Side-chain replacements in a minibinder against a Saprospiraceae hydrolase

The target is an alpha/beta fold hydrolase from a Saprospiraceae bacterium, possibly just one domain of it.

Target sequence: MVTAQEYRFVEIQDGQLGFRTYGSGDPLLIINGSPGNGSDDNIFLAKKLSKHFQTIIFDYRGTGASYINKIDSNSITFEKMVTDIEKVRIGLGVKKWNVLGHGFGGLIATQYASKYPENIKRFTINRLKLKLIKIYN

Starting binder sequence: MARLRIFIVPLPPDRDGRPRGLLVVEIGGRVTVVADVDLNDDNEVDIHVDLDSPDPTASAEVRR

Predicted structure:
Amino acid sequence: MVTAQEYRFVEIQDGQLGFRTYGSGDPLLIINGSPGNGSDDNIFLAKKLSKHFQTIIFDYRGTGASYINKIDSNSITFEKMVTDIEKVRIGLGVKKWNVLGHGFGGLIATQYASKYPENIKRFTINRLKLKLIKIYN
Amino acid sequence: MARLRIFIVPLPPDRDGRPRGLLVVEIGGRVTVVADVDLNDDNEVDIHVDLDSPDPTASAEVRR
């Protein structure tokens, strides 16, 4: 039986980040592909996968249930989004988790894995457009 | 810990003049070519990385 979880919150530098968990077992973070929207679009996937994982979805800073003091180019950065994810891991008490990112969520997953590789078991990026991948000189 | 990078190395165009590249995953300084890609297309990729092994691995599939 899958039990839905209400929003939980962690403190971040300039506000609060909302996240939700479903099920129990091996932790799986699902990073949505739209940084301008909350995580509601991933509820169905999170619940479906919760039969086999403890799934975690979160609202990017400044979206959904997540709150920051000011939304601008200084407060919405990849570095801060990565730090937010790490605060969720710590708040849940998760030592290592699997990560799944879609599209732009895949870019965030890559940045997170580069900074915190010791906290990741496996990660998967789905449907990442080639044009978004850096070309090496 | 292991440094992770994902990037494209451009190649000279093929005989038809089409721009090409190698999709590369680097883990801890070890470089793995995971796909050949056409740089003209609006293609997407799926990428899988396993860091929970003594010998980390990566693979990719190009979607058309």
């Amino acid at each position: 039986m899958v039990t839905a979880q209400e929003y939980r919150f962690v403190e971040i530098q300039d506000g609060q980040l909302g996240f939700r968990t479903y099920g129990s077992g091996d932790p799986l973070l699902i990073i949505n592909g739209s940084p301008g929207n909350g995580s509601d679009d991933n509820i169905f996937l999170a619940k479906k996968l919760s039969k086999h994982f403890q799934t975690i979805i979160f609202d990017y800073r400044g979206t959904g249930a997540s709150y920051i003091n000011k939304i601008d180019s200084n407060s919405i950065t990849f570095e801060k989004m990565v730090t937010d994810i790490e605060k969720v891991r710590i708040g849940l008490g998760v030592k290592k988790w699997n990560v799944l990112g879609h599209g732009f969520g895949g870019l965030i997953a890559t940045q997170y894995a580069s900074k915190y590789p010791e906290n990741i078991k496996r990660f998967t990026i789905n449907r990442l457009k080639l044009k978004l991948i850096k070309i090496y000189n | 810990m292991a440094r992770l990078r994902i990037f494209i190395v451009p190649l000279p165009p093929d005989r038809d003049g089409r721009p090409r590249g190698l999709l590369v995953v680097e883990i801890g300084g070890r470089v793995t070519v995971v796909a050949d890609v056409d740089l003209n297309d609006d293609n997407e990729v799926d990428i899988h990385v396993d860091l929970d092994s003594p010998d980390p691995t990566a693979s990719a599939e190009v979607r058309r």

All structures and binding changes here are computed rather than measured, and reflect how a prediction model scores each variant's interface.

The first variant makes the replacement D38→M in the binder, and it scores below the starting design. D38, in the binder's third strand, only grazes target L130, yet with methionine there the model cannot place the binder reliably. Such a faint contact does not explain the loss, and the aspartate stays.

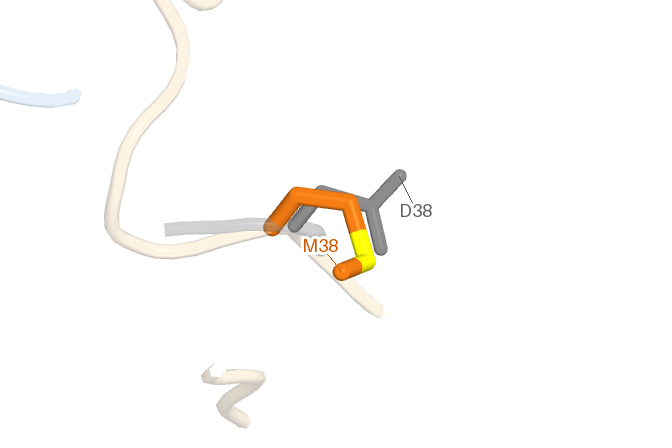
D38→M laid onto the earlier pose, with the old side chain gray and the new one orange; no target residue, which would be blue, is near enough to draw. The close-ups each come from a single predicted structure, whose polar contacts are dashed; the text follows the consensus of the predictions, so the two can differ.

With M1→P and A2→L together at the binder's N-terminus, the modelled interface improves. M1 rests against target P117 and E118, while A2 hardly reaches P117. Afterwards P1 has no lasting contact and L2 lies against P117. Leucine plausibly covers that nonpolar ring better than alanine can, though the two replacements cannot be credited separately. Both are carried forward as the best design so far.

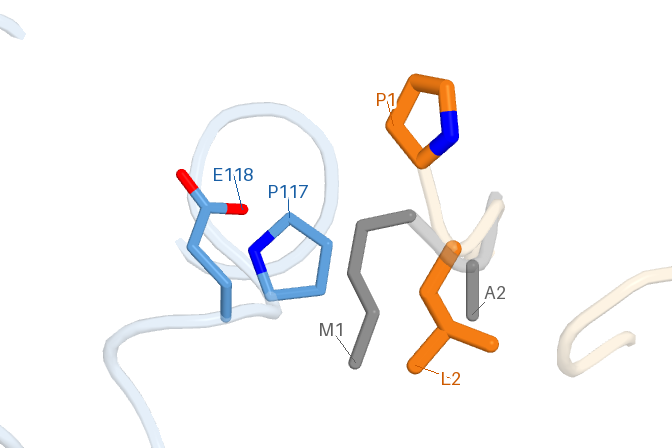
M1→P and A2→L beside target P117 and E118.

L2→P is expected to reduce affinity relative to that design. Proline still touches target P117, and binder V45 even gains a contact with target L128, so no missing contact accounts for the result. Proline restricts the backbone and has no amide hydrogen to donate, which may suit this loop poorly. L2 is kept.

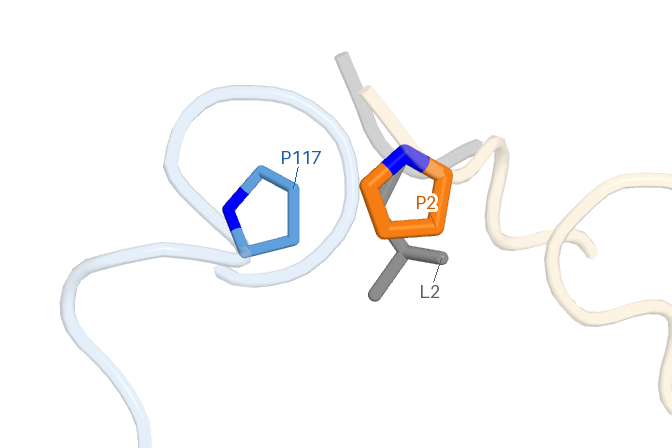
L2→P next to target P117.

I6→L, in the binder's first strand, is superior by the score. Isoleucine sits against target T110 and F123, whereas leucine meets target I133. Nearby, binder L2 gains backbone hydrogen bonds to target S114 and binder L4 trades its hydrogen bond to S114 for side-chain contact, while binder L51 leaves target P117 and I120. The two side chains are the same size, so moving the branch point probably lets this end of the binder settle differently. L6 joins the best design so far.

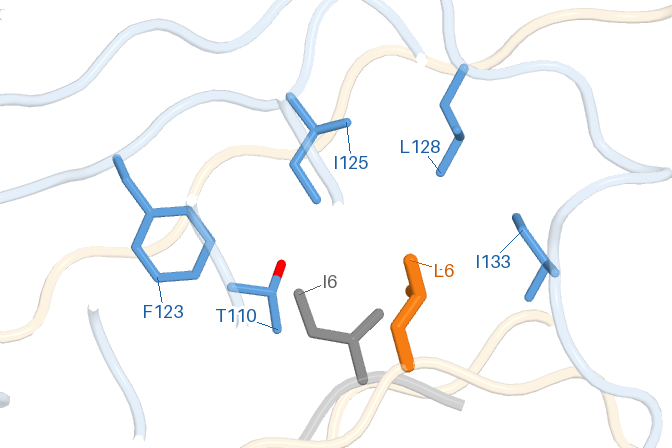
I6→L among target T110, F123, I125, L128 and I133.

R63→H, in the binder's fifth strand, makes the modelled interface deteriorate sharply. R63 lies against target R127 despite their shared positive charge, and histidine holds no consistent contact. Binder L6 also loses target I133, and binder V45 loses target L128. Arginines can stack through their flat guanidinium groups, so this pairing may be worth more than the charges suggest. R63 remains.

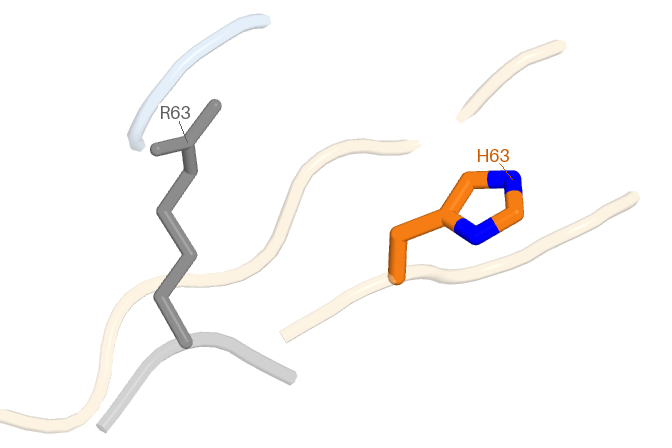
R63→H, with the old binder laid onto the new pose and no target residue close enough to show.

A variant combining P10→V and D50→Q scores far below the best design so far. Binder P10 touches target I135, and D50, in the fourth strand, forms a salt bridge with target R122. With both replaced, the prediction gives no dependable binding arrangement. Neutral glutamine cannot make that salt bridge, which is a likely cost, but the valine may share the blame. Neither is adopted.

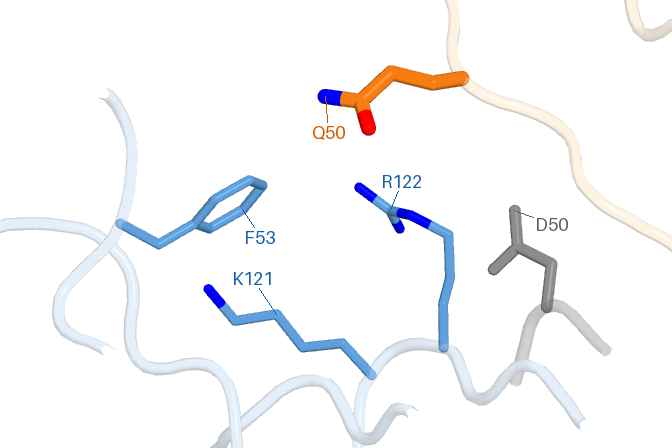
D50→Q laid onto the earlier pose, with target F53, K121 and R122.

I8→V is expected to reduce affinity greatly. I8, in the binder's first strand, nestles against target I133 and I135 while its backbone hydrogen-bonds to target K134 and Y136. Valine is only one carbon smaller, yet the binder's placement becomes uncertain. Isoleucine's extra reach may be what seats this strand against the nonpolar end of the target, and it is retained.

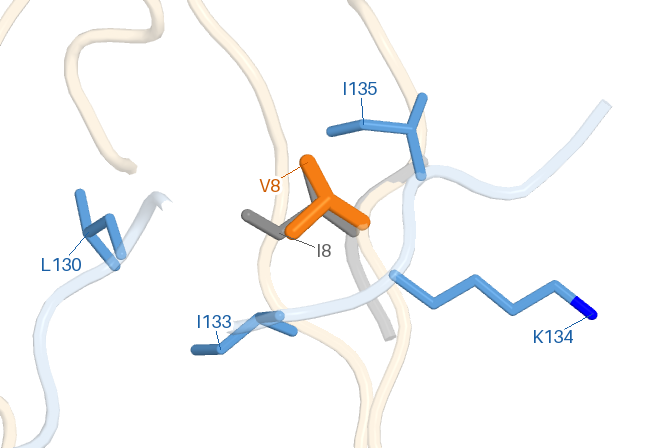
I8→V laid onto the earlier pose, near target L130, I133, K134 and I135.

Pairing L2→P with R63→K gives a variant that is far inferior by the score. P2 keeps the contact with target P117 but loses the backbone hydrogen bonds that L2 now makes to target S114, as fits proline's missing amide hydrogen. K63 fails to hold target R127, despite having arginine's charge. Both positions have already suffered when changed alone, so both may contribute, and neither replacement is kept.

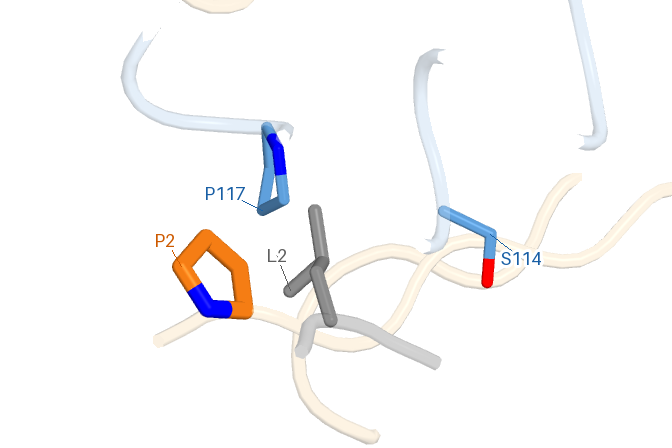
L2→P with target S114 and P117.

With I8→Q and V9→L in the first strand, the modelled interface deteriorates badly. Q8 keeps none of isoleucine's side-chain contacts or backbone bonds with target I133 through Y136. V9 only brushes target Y136, and L9 has no stable partner. Binder L2 also moves from target P117 toward T110 and F123. Polar glutamine seems a poor match for the target's isoleucines, although its effect is not isolated. The pair is dropped.

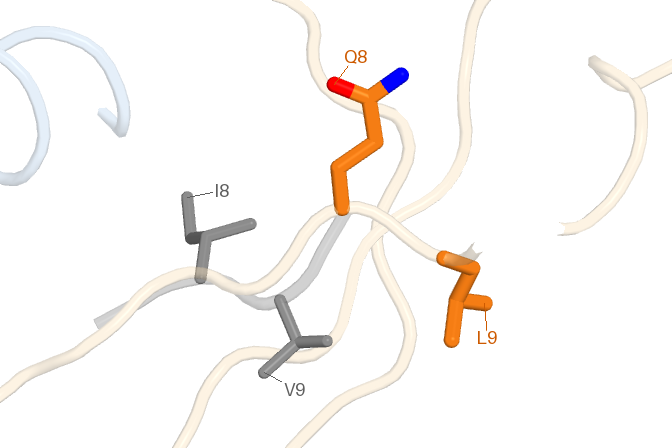
I8→Q and V9→L, with the old binder laid onto the new pose and no target residue within drawing range.

D38→P with V49→I scores well below the best design so far. P38 gives up a marginal contact with target L130, while I49 preserves valine's backbone pairing and side-chain contact with target F123. Even so, the pose shifts and binder L6 loses target I133. Proline could distort the third strand, or the larger isoleucine could nudge the fourth, and the contacts do not settle which. Both are set aside.

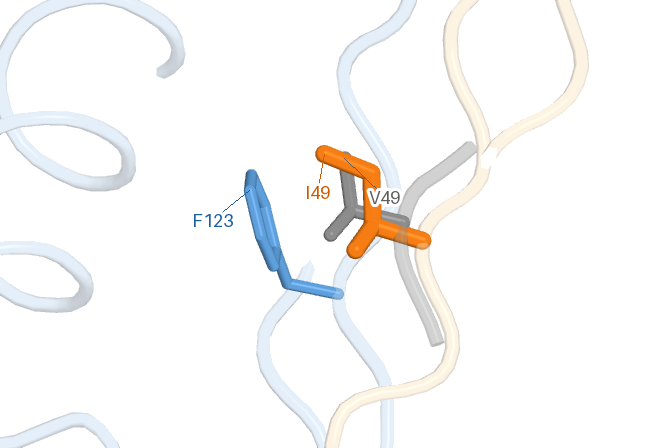
V49→I against target F123.

P1→L together with I8→Y is inferior by the score. P1 just skims target S114 and K115, and L1 makes fuller contact with K115. Y8, however, loses isoleucine's hold on target I133 through Y136, and binder F7 and P10 come away from target Y136 and I135. New contacts elsewhere, including binder L39 with target L130, apparently do not compensate. Considering valine, glutamine and tyrosine together, position 8 seems to need a particular nonpolar shape. P1 and I8 stay.

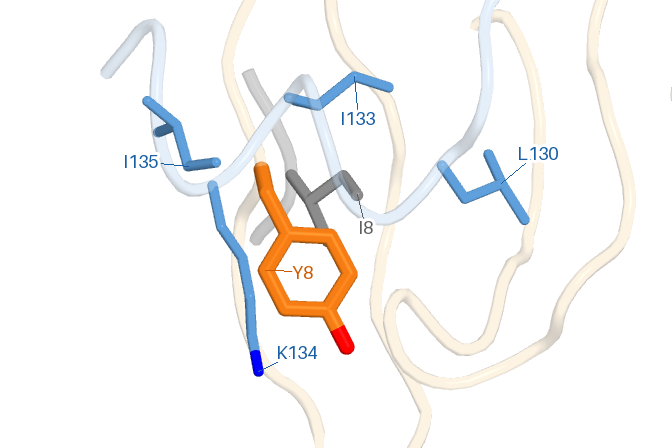
I8→Y near target L130, I133, K134 and I135.

For L4→Y, the expected result is a large reduction in affinity. L4, in the first strand, fits against target A113, S114 and F123. Tyrosine keeps A113 and F123 and adds hydrogen bonds to target T110 and S114, but binder L2 loses its backbone bonds to S114. The bulky ring may displace the neighbouring loop from the target helix, so new hydrogen bonds need not mean a better fit. Leucine is retained.

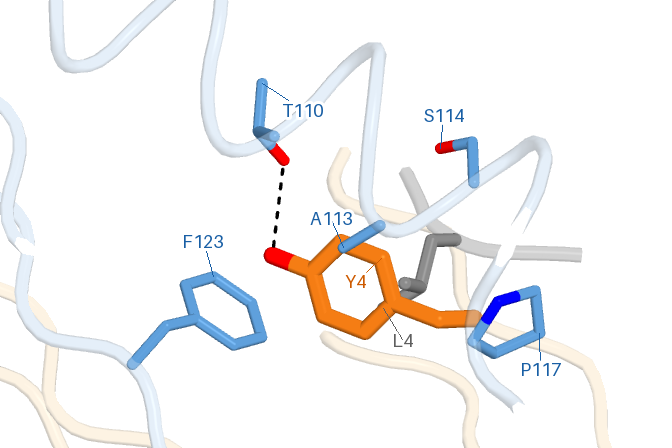
L4→Y amid target T110, A113, S114, P117 and F123.

The modelled interface deteriorates markedly with L2→Y and D50→Y. Y2 still reaches target P117 and hydrogen-bonds to S114, but the backbone-to-backbone link with S114 is gone, and binder L4 loses target A113. Y50 lies along target R122 without aspartate's salt bridge. This again suggests that the charge at position 50 matters, though crowding at position 2 could also be responsible. Neither tyrosine is carried forward.

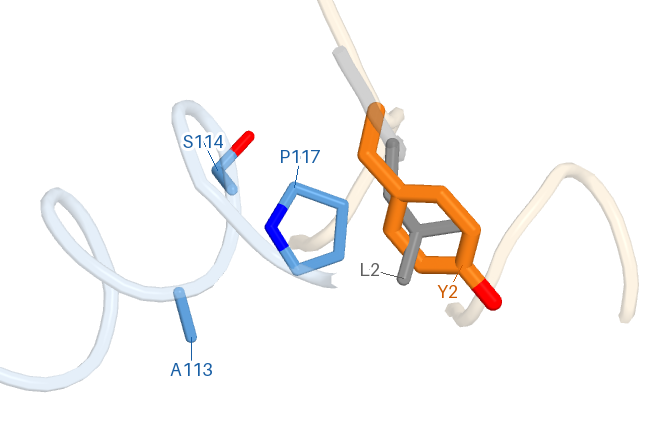
L2→Y beside target A113, S114 and P117.

F7→D combined with V37→A scores far below the best design so far. Binder F7 rests on target Y136 and binder V37 on target L130, and after the replacements no trustworthy pose emerges. One swaps an aromatic ring for a charge and the other trims a nonpolar side chain. Either could weaken the interface or the binder's own sheet, since both new residues are poorer strand formers. F7 and V37 remain.

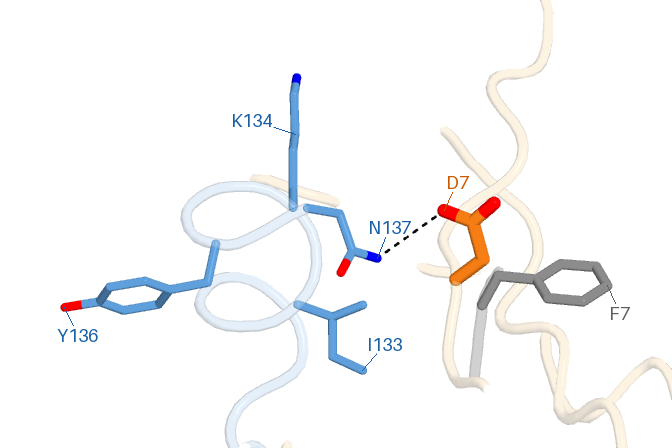
F7→D near target I133, K134, Y136 and N137.

L4→Q with R63→D is also far inferior by the score. The model no longer docks the binder with any certainty, where before L4 met target A113, S114 and F123, and R63 met target R127. Glutamine puts a polar group on a largely nonpolar patch. Aspartate might seem a natural partner for R127, but any attraction fails to rescue this variant, and the pair is discarded.

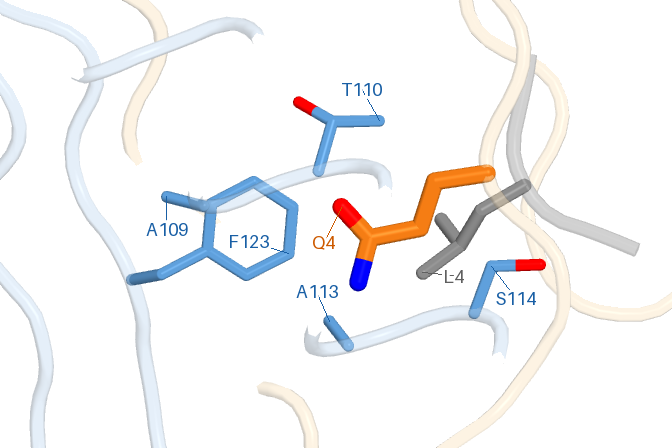
L4→Q laid onto the earlier pose, with target A109, T110, A113, S114 and F123.

Together, P10→I and I47→M are expected to reduce affinity. I10 keeps the contact with target I135 and adds a backbone hydrogen bond to target Y136. M47, in the fourth strand, keeps both backbone pairing and side-chain contact with target I125, although binder V45 loses target L128. The contacts offer little explanation, but flexible methionine may brace the strand less well than isoleucine. The best design so far is unchanged.

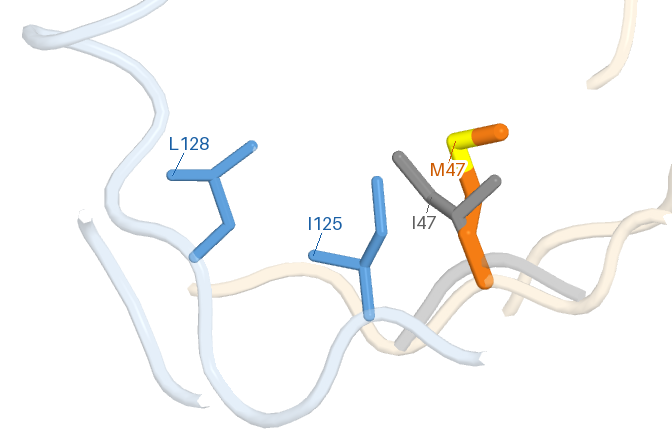
I47→M with target I125 and L128.

I47→G on its own scores below the best design so far. The backbone bond to target I125 survives, but no side chain is left to cover that residue. Binder V45 shifts from target L128 and L130 to I133, and binder L51 loses target F123. As with methionine, the neighbours are disturbed, which suggests that a branched nonpolar side chain here steadies the strand. I47 stays.

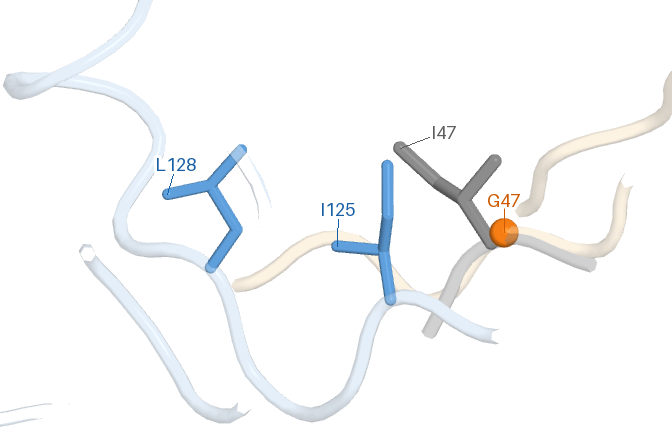
I47→G with target I125 and L128.

V9→E and V24→S, in the binder's first and second strands, are expected to enhance affinity. Neither new residue has a persistent target contact, and of the old ones only V9 grazes the target, at Y136. The changes lie elsewhere. Binder L6 leaves target I133 and gains a backbone hydrogen bond to target N137, I8 gains target L130, and binder D41 meets target K131. Meanwhile F7 loses target Y136 and I8 loses its backbone bond to target K134. The benefit appears indirect, perhaps through a different seating of the target's C-terminal stretch, and cannot be assigned to either replacement. Both enter the best design so far.

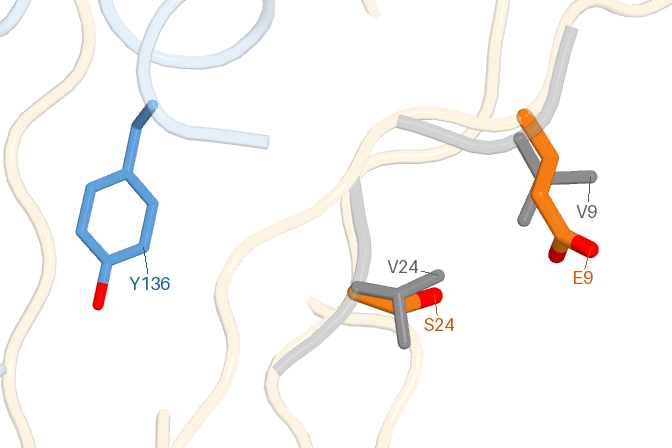
V9→E and V24→S, with target Y136.

L6→I with N40→D scores about level with that design. I6 touches target T110 and I133 in place of leucine's backbone bond to target N137, and D40 drops the binder loop's faint contact with target L130. In the same loop, D41 loses target K131 and its salt bridge to target K134, and N43 no longer lies against L130. Gains and losses may cancel, or leucine's earlier advantage may depend on its surroundings. Neither replacement is taken up.

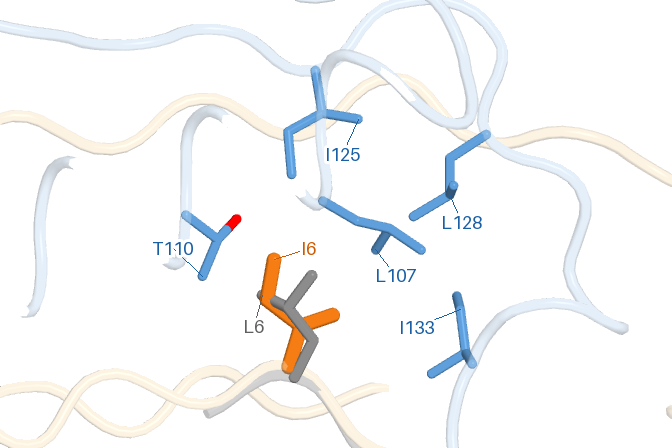
L6→I among target L107, T110, I125, L128 and I133.

The best design overall carries M1→P, A2→L, I6→L, V9→E and V24→S. It scores far above the starting design, and its interface is predicted with confidence.

Final binder sequence: PLRLRLFIEPLPPDRDGRPRGLLSVEIGGRVTVVADVDLNDDNEVDIHVDLDSPDPTASAEVRR

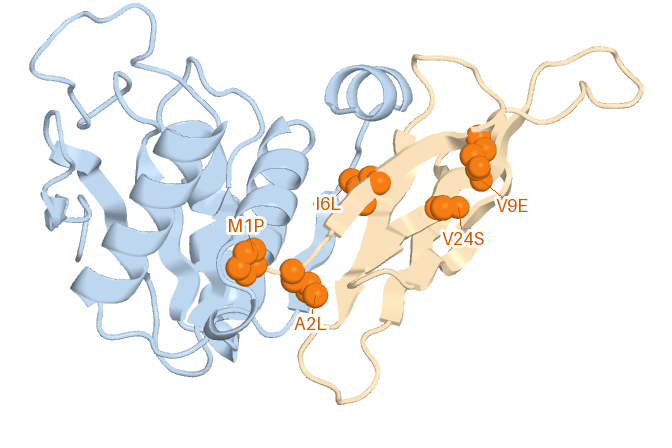
The final complex, with the target pale blue, the binder pale orange and the side chains that differ from the start as orange spheres.

The predictions favor a binder that pairs an extended strand with the target's K121 to L130 segment. Binder N43, V45, I47, V49, L51 and D52 supply the backbone pairing, and branched nonpolar side chains at 45, 47 and 49 cover target L130, I125 and F123. Acidic residues meet the surrounding positive charges: binder D41 with target K134, E44 with R127, D50 with R122 and D52 with K96. Of those acids, only D50 is ever replaced, and always alongside another change.

Beside that strand, the modelled interface prefers aliphatic side chains of the right size. Leucine at binder position 2 covers target P117 and leaves the backbone free to bond with S114, leucine at 4 fits target A113 and F123, and isoleucine at 8 joins V37 around target L130 while also touching I133. Position 6 accepts leucine or isoleucine depending on context. Arginine is favored at 63 despite facing target R127, and the polar pair at 9 and 24 is preferred without directly contacting the target.

The predictions argue against proline at binder position 2, tyrosine at 4, a shorter side chain at 8, glycine at 47, methionine at 38 and histidine at 63. With less certainty, because they appear only in combinations, they also discourage polar residues at 4 and 8, aromatic ones at 2 and 8, removing the charge at 50, and giving up F7 and V37 together.